The starting design was a 71-residue minibinder that laid a sheet of strands against several helices and loops of a phosphoesterase from an Armatimonadota bacterium. All structures and changes in binding described here were computed, not measured in the laboratory.

Target sequence: MKVGIVSDTHDHLENLAEAIRLLNARGVELVLHLGDWVAPFVPVFMTKTAPEPLRCPVKGIFGNNDGDHFLFLQVIAREQTGIEIRKTLLPLELDGRRIVCYHGTEPEITEALVASKRWDVVFAGHTHEAGTREVDGVLHVNPGSLSGIRGGKPGGPATFALYDTATGEAEIITLGE

Starting design: MRIYRARLGKGGEEFVEKYLKENAKYLKLVMETKYMKVYKLDYEDYVGFVMFYYDEEYDPYDYMKIIEYRR

Co-folded model of the target and the binder:
């Protein structure tokens, strides 16, 4: 199964639209959004109003900048997005891969998830610094940010991640320009 | 980043019409559904979005949300 991991979109709809086109072109079967969407219209954009809407389901979590959870849940339900958003952690199992998603707000929590021996892969964002690392057989993937904001400044790279459950490997994709 | 939220309530439609008229040169409609309109807000010093959200159980234009950050 091909899984897309996006995070920290911060309402950058142009980059998100490009990422969605690439996710659809790559045949992604599930998208995991790690939080900091930030506006309630972002999930609606992904599933309905983007120039090319995403063709697969989305599951996600809230990040530290997602301040109005009630409005989010009301909007995504009323707009019939089919999106499920959890508050803090999203555990799942895909093709025998034990997966946990966390926004990454508290780095000590990310480290605890990696060290816990309960997961094959930890998806954690927040820092906007894309990358992968492996610790004692556990893969930690930070997909980076689709906003292009790094260190509080615009003009950084816009990225997302791909994860293949068949190989257990991840790839960071950087948007052009 | 600054996030402003307001419940508009009764009279919200008139508020929205006035807001759009007074800020027309800074706003571009980028998304619309039955339940909301979203505008890109583009000032010299700020970029952001304005969302008007409509709740059928209340008066139209039930919520306004503005998200801004410095350029």
């Amino acid at each position: 199964m091909k899984v897309g991991i996006v995070s920290d979109t911060h309402d950058h709809l142009e980059n998100l639209a490009e990422a969605i086109r690439l996710l659809n072109a790559r045949g992604v079967e599930l998208v995991l959004h790690l939080g900091d969407w930030v506006a309630p219209f972002v999930p609606v954009f992904m599933t309905k109003t983007a120039p090319e809407p995403l063709r697969c389901p989305v599951k996600g979590i809230f990040g530290n900048n997602d301040g109005d959870h009630f409005l989010f849940l009301q909007v995504i339900a009323r707009e019939q997005t089919g999106i499920e958003i959890r508050k803090t952690l999203l555990p799942l199992e895909l093709d025998g891969r034990r997966i946990v998603c966390y926004h990454g707000t508290e780095p000590e929590i990310t480290e605890a998830l990696v060290a816990s021996k309960r997961w094959d892969v930890v998806f954690a964002g927040h820092t906007h610094e894309a990358g992968t690392r492996e610790v004692d057989g556990v893969l930690h993937v930070n997909p980076g940010s689709l906003s292009g904001i790094r260190g509080g400044k615009p003009g950084g790279p816009a990225t997302f991640a791909l994860y293949d459950t068949a190989t257990g490997e991840a790839e960071i994709i950087t948007l052009g320009e | 980043m600054r996030i402003y939220r307001a419940r508009l309530g009764k009279g919200g439609e008139e508020f929205v019409e006035k807001y759009l008229k007074e800020n027309a040169k800074y706003l571009k409609l980028v998304m619309e559904t039955k339940y909301m309109k979203v505008y890109k807000l583009d000032y010299e010093d700020y970029v952001g979005f304005v969302m008007f959200y409509y709740d059928e159980e209340y008066d139209p234009y039930d919520y306004m949300k503005i998200i801004e950050y410095r350029r």

Binder Met31, Met36, Val38, Phe49 and Met51 surrounded the target's helical Phe41. On one flank, binder Tyr53 lay against target Leu71, Gln74, Val75 and Arg78, while binder Asp55 formed a salt bridge with Arg78 and binder Thr33 hydrogen-bonded to target Glu79. At the target's loops, binder Met1 touched Val38 and Asn65, and binder Arg5 paired with Asp68. Each round was compared with the reference, the best design up to that point.

Round 1 introduced Lys40Leu, and predicted affinity worsened. The lysine, on strand 3, had made no steady target contact, and the variant could not be placed with confidence, so the contacts offered no explanation.

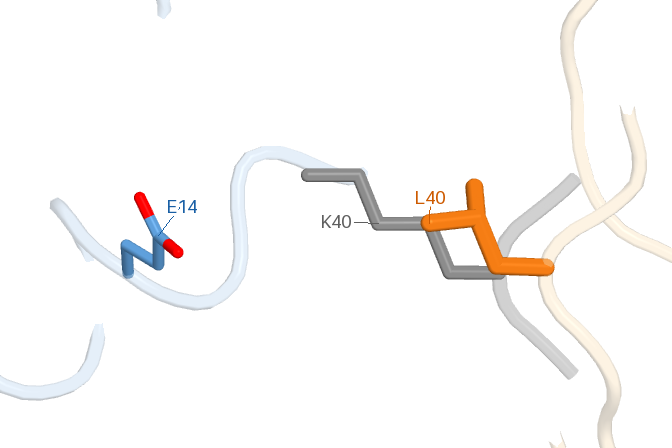
Lys40Leu near target Glu14, with the old side chain in gray, the new one in orange and the target in blue. Only one of the repeated predictions is pictured each time, with dashes for its possible hydrogen bonds; some don't hold up in repeat predictions, and the text doesn't count them.

In round 2, Tyr35Asp, Lys40Arg and Phe49Leu together were predicted to disfavor complex formation strongly. Binder Tyr35 had rested on target Arg78 and Glu79, and Phe49 on target Asp11 and Phe41. Removing both rings may have been costly, but the variant's placement was too uncertain to tell.

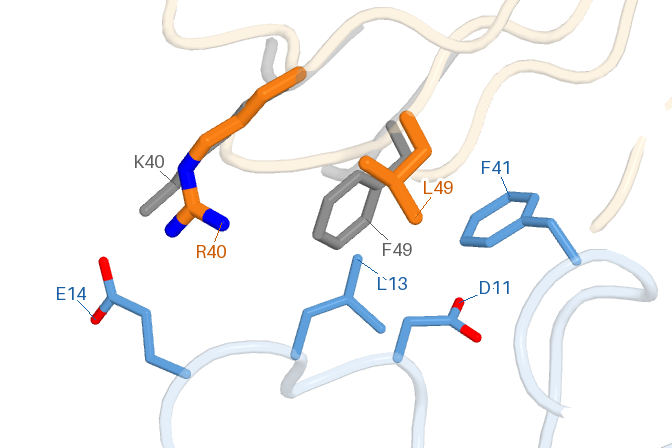
Phe49Leu and Lys40Arg with target Asp11, Leu13, Glu14 and Phe41.

With Glu56Phe and Lys65Tyr in round 3, the modelled complex stayed about as stable. Binder position 56 only grazed target Arg78 either way, while position 65 traded target Pro40 for Leu71. The starting design remained the reference.

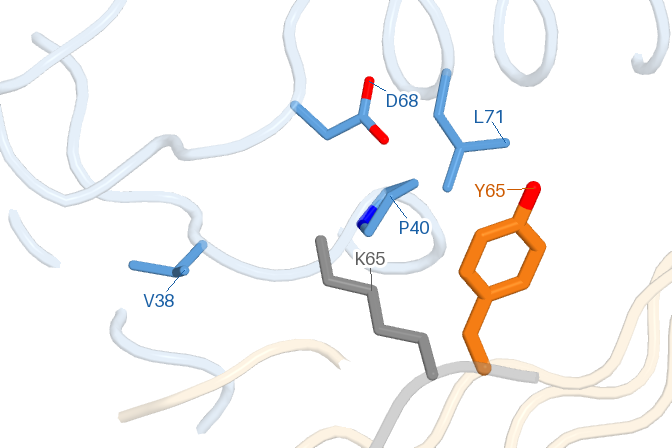
Lys65Tyr with target Val38, Pro40, Asp68 and Leu71.

In the Asp42Asn and Pro60Val variant of round 4, predicted recognition of the target was better. Neither position made steady target contact before or after, so the effect was presumably indirect, perhaps through valine suiting strand 5 better than proline. On that strand, binder Asp62 gained target Leu71 and Met64 gained target Ala39. Both substitutions entered the reference.

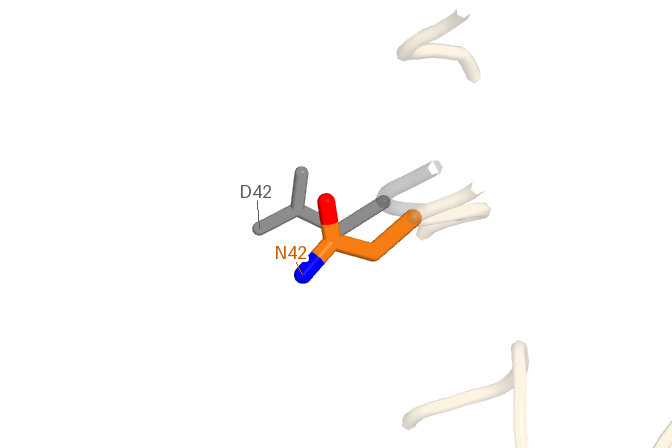
Asp42Asn, with no target residue close enough to be drawn.

Following Tyr53Leu, Met64Phe and Glu68Ala in round 5, the binder was expected to bind less tightly. Leu53 touched target Leu71 and Val75 but lacked the tyrosine's reach to Arg78 and Glu79. Phe64 lost the methionine's hold on target Ala39 and Pro40, and the binder shifted. Ala68 removed a like-charge approach to target Asp11, but any relief was apparently outweighed.

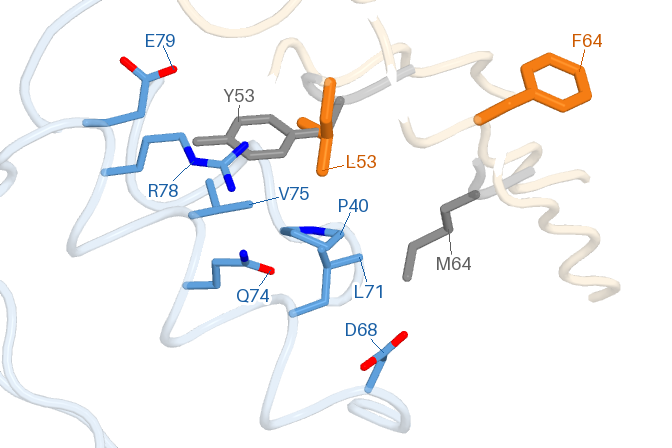
Tyr53Leu and Met64Phe with target Pro40, Asp68, Leu71, Gln74, Val75, Arg78 and Glu79.

Round 6 combined Ala6Gly, Phe49Tyr and Ile66Thr, and predicted affinity improved. Tyr49 kept target Asp11 and Phe41 and added Leu13. Thr66 exchanged packing on target Ala39 for a hydrogen bond to Asp11, a natural partner for a hydroxyl, while position 6 stayed out of contact. Binder Arg5 also gained a hydrogen bond to the target Gly67 backbone, and Met1 moved from target Asn65 to His10. All three substitutions were carried forward, their individual contributions unresolved.

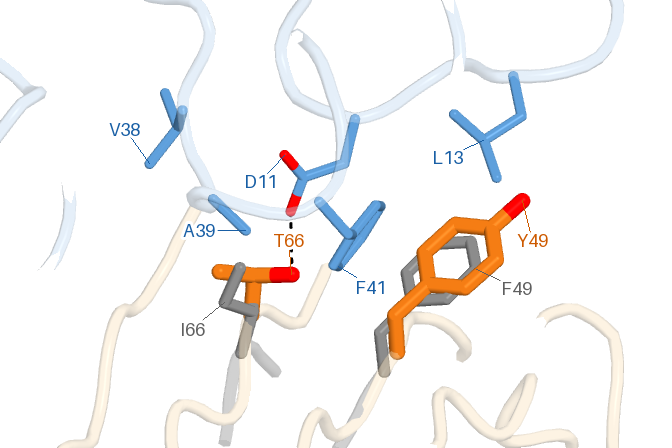
Phe49Tyr and Ile66Thr with target Asp11, Leu13, Val38, Ala39 and Phe41.

Asp55Glu, in round 7, was predicted to leave complex formation essentially unaffected and was not kept. The longer acid retained a hydrogen bond to target Gln74 but lost the salt bridge with Arg78, suggesting that this bridge was dispensable here.

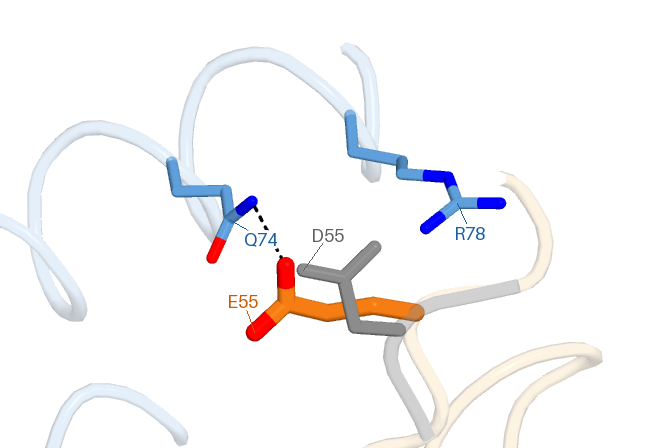
Asp55Glu with target Gln74 and Arg78.

With Arg7Lys, Tyr54Trp and Glu57Phe in round 8, the modelled complex weakened. Position 7 lost a faint contact with target Gln74, and Trp54 gained a backbone hydrogen bond to target Arg78. Phe57 could not reproduce the glutamate's salt bridge with that arginine, and binder Arg5 lost its bond to target Gly67. Either loss may have contributed.

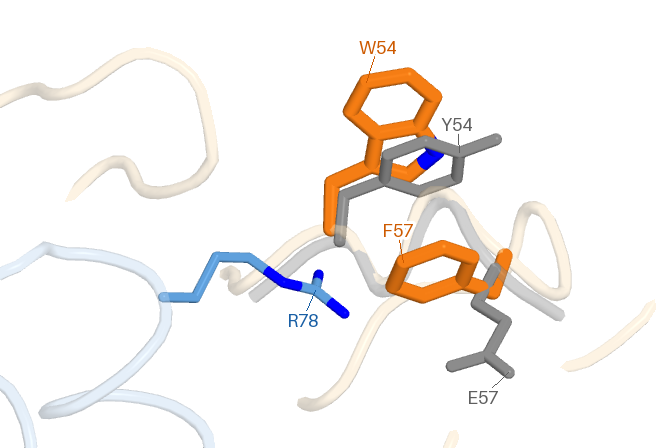
Glu57Phe and Tyr54Trp with target Arg78.

In the Met1Phe and Met36Ser variant of round 9, predicted recognition was far poorer. Phe1 kept target Val38 but lost His10. Ser36, on strand 3, hydrogen-bonded to target Glu79 but gave up Phe41 and Val44, and a small polar group was probably a poor cover for that hydrophobic surface.

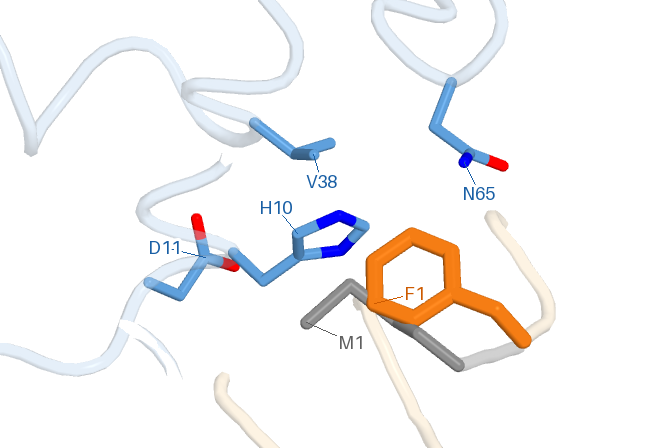
Met1Phe with target His10, Asp11, Val38 and Asn65.

Following Met64Asp in round 10, the binder was expected to bind less tightly. The aspartate retained target Pro40 but lost Ala39, and the bond from binder Arg5 to target Gly67 disappeared. Given that phenylalanine had also lost contact here, the site seemed to suit a flexible nonpolar chain.

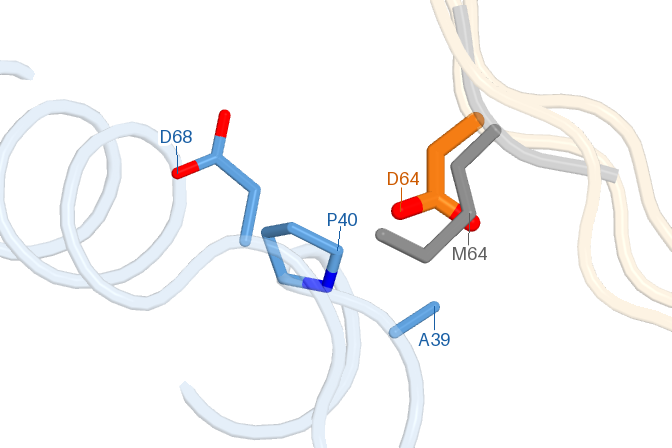
Met64Asp with target Ala39, Pro40 and Asp68.

Round 11 introduced Tyr54Gln, and predicted affinity worsened. The tyrosine had only brushed target Arg78, whereas Gln54 bonded to it through the backbone. However, binder Arg5, Asp55 and Glu57 lost polar links to target Gly67, Gln74 and Arg78, respectively. The tyrosine may have helped hold the binder in position.

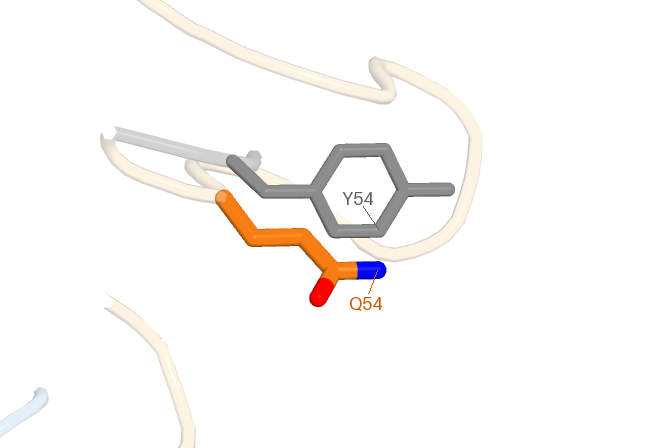
Tyr54Gln, with no target residue near enough to be drawn.

Thr66Tyr, in round 12, was predicted to disfavor complex formation strongly. The ring lay against target Val38, Ala39 and Phe41, but the hydrogen bond to Asp11 was gone. Binder Met1, Ile3 and Met64 lost target His10, Val38 and Ala39, respectively, suggesting that the bulky side chain displaced its neighbors.

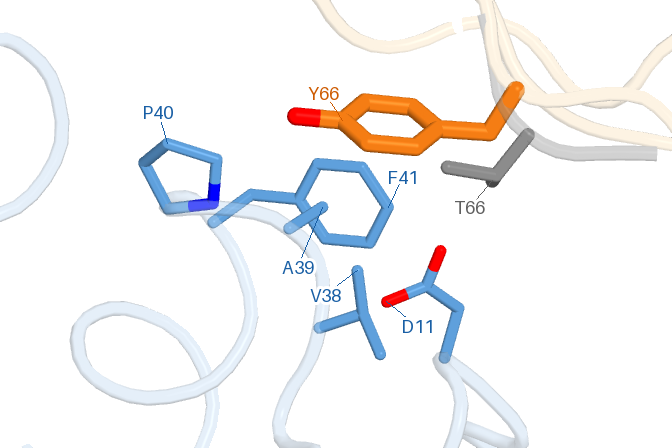
Thr66Tyr with target Asp11, Val38, Ala39, Pro40 and Phe41.

With Tyr49Leu and Glu57Asp in round 13, the modelled complex weakened. Asp57 preserved the salt bridge with target Arg78, whereas Leu49 kept target Asp11 and Phe41 but no longer reached Leu13. Binder Met1 also left target Val38. The smaller side chain at 49 was the likelier cause, although it was not tested alone.

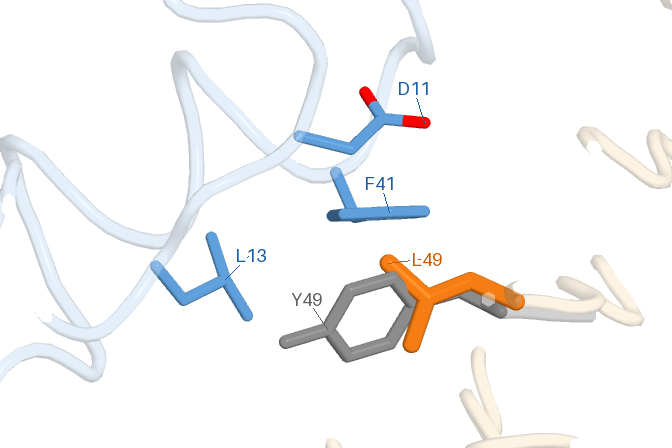
Tyr49Leu with target Asp11, Leu13 and Phe41.

In the Ile3Tyr and Val38Ile variant of round 14, predicted recognition was far poorer. Binder Ile38 touched target Phe41 as the valine had. Tyr3, on strand 1, left target Val38 and bonded to the Gly67 backbone, while binder Arg5 lost that bond and Met1 lost target His10 and Val38. The larger ring seemed to disrupt the fit against these loops.

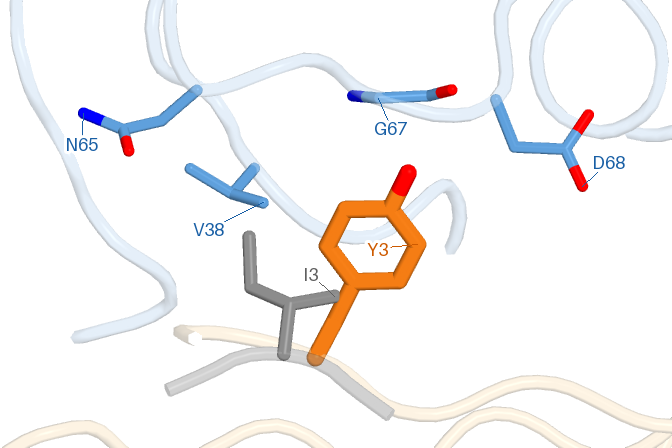
Ile3Tyr with target Val38, Asn65, Gly67 and Asp68.

Following Met51Gly in round 15, the binder was expected to bind far more tightly. The methionine, on strand 4, had touched target Pro40, Phe41 and Leu71, whereas glycine made no steady contact. Nearby binder Tyr53 gained target Pro40 and Leu71 while leaving Glu79, which binder Tyr35 picked up. Removing the side chain plausibly relieved crowding and let the ring settle onto the hydrophobic surface. The gain came despite the loss of links from binder Asp55 to target Gln74 and from Glu57 to target Arg78. This variant became the reference.

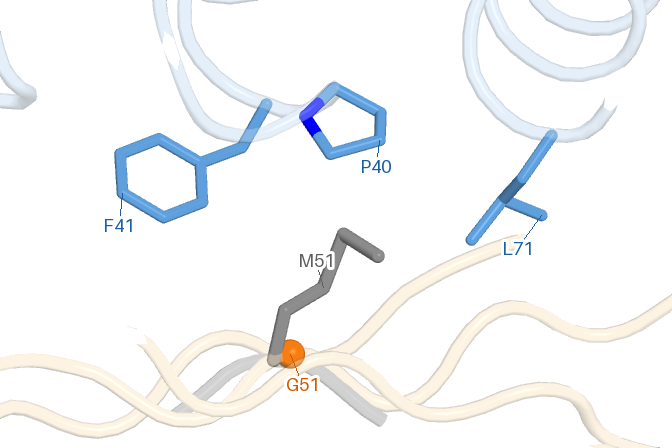
Met51Gly with target Pro40, Phe41 and Leu71.

Round 16 combined Ile3Thr, Met36Leu and Asp55Tyr, and predicted affinity worsened sharply. Thr3 lost target Val38, while Leu36 still touched target Phe41 and Val44. Tyr55 replaced the salt bridge to target Arg78 with packing on it and a hydrogen bond to Gln74. Lost nonpolar contact at position 3 was a plausible cause, but no substitution was isolated.

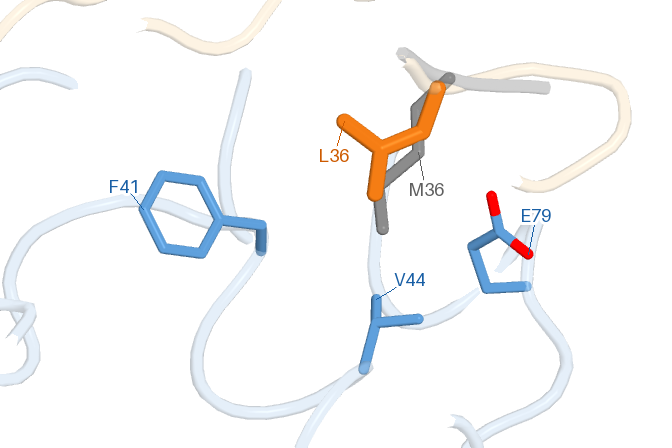
Met36Leu with target Phe41, Val44 and Glu79.

Met1Leu and Tyr49Arg, in round 17, were together predicted to disfavor complex formation strongly. Leu1 exchanged target His10 for Asn65. Arg49 formed a salt bridge with target Glu14 but lost Leu13, suggesting again that a ring suited this partly hydrophobic site better.

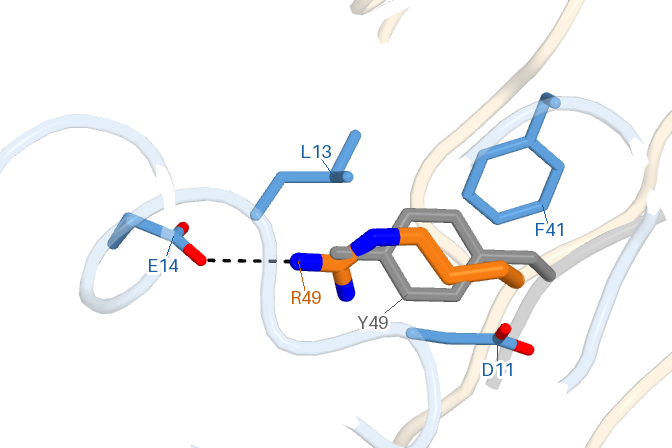
Tyr49Arg with target Asp11, Leu13, Glu14 and Phe41.

With Met36Ala, Tyr53Phe and Tyr54Arg in round 18, the modelled complex weakened greatly. Phe53 kept the tyrosine's contacts and added target Phe41. Ala36, however, lost target Phe41 and Val44, and Arg54 lost the backbone bond to target Arg78. The loss at 36 resembled that with serine, though neither change was made alone.

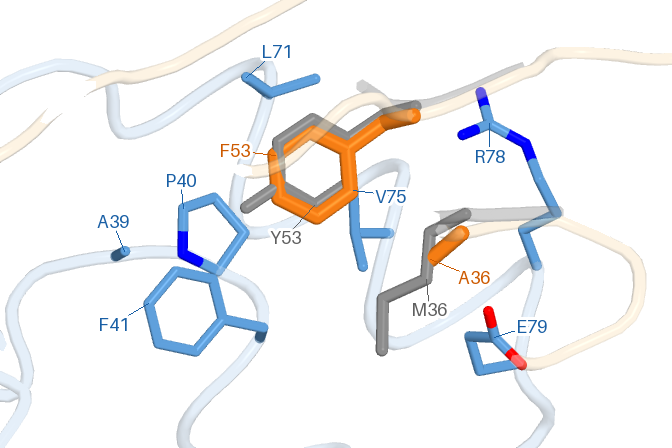
Tyr53Phe and Met36Ala with target Ala39, Pro40, Phe41, Leu71, Val75, Arg78 and Glu79.

The best design overall came from round 15 and carried Ala6Gly, Asp42Asn, Phe49Tyr, Met51Gly, Pro60Val and Ile66Thr. Its interface was modelled with confidence, and its predicted binding far exceeded that of the start.

Final design: MRIYRGRLGKGGEEFVEKYLKENAKYLKLVMETKYMKVYKLNYEDYVGYVGFYYDEEYDVYDYMKTIEYRR

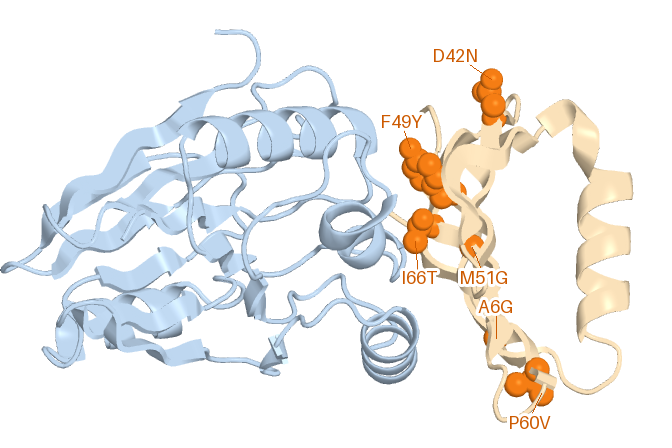
The final complex, with the target in pale blue, the binder in pale orange and side chains that differ from the start as orange spheres.

The predictions favored nonpolar cover of target Phe41 and its helix by binder Met31, Met36 and Val38, together with a tyrosine at 49 reaching target Leu13. They also favored glycine at 51, with Tyr53 lying across target Pro40, Leu71 and Val75. Along the target's loops, the preferred binder residues were Met1 and Ile3 against Val38, Met64 against Ala39 and Pro40, a small hydrogen-bonding threonine at 66 facing Asp11, and Arg5 engaging Gly67 and Asp68. Binder Thr33, Tyr35 and Asp55 met target Arg78 and Glu79, although individual salt bridges there appeared less important than the overall fit.

Taken singly, a bulky ring at 66, an acid at 64, glutamine at 54 and leucine at 40 were predicted to weaken binding. Replacing Met1, Ile3, Met36 or Tyr49 was also disfavored, though only ever in combination with other changes. In these models, a new contact was seldom worthwhile when it displaced existing ones.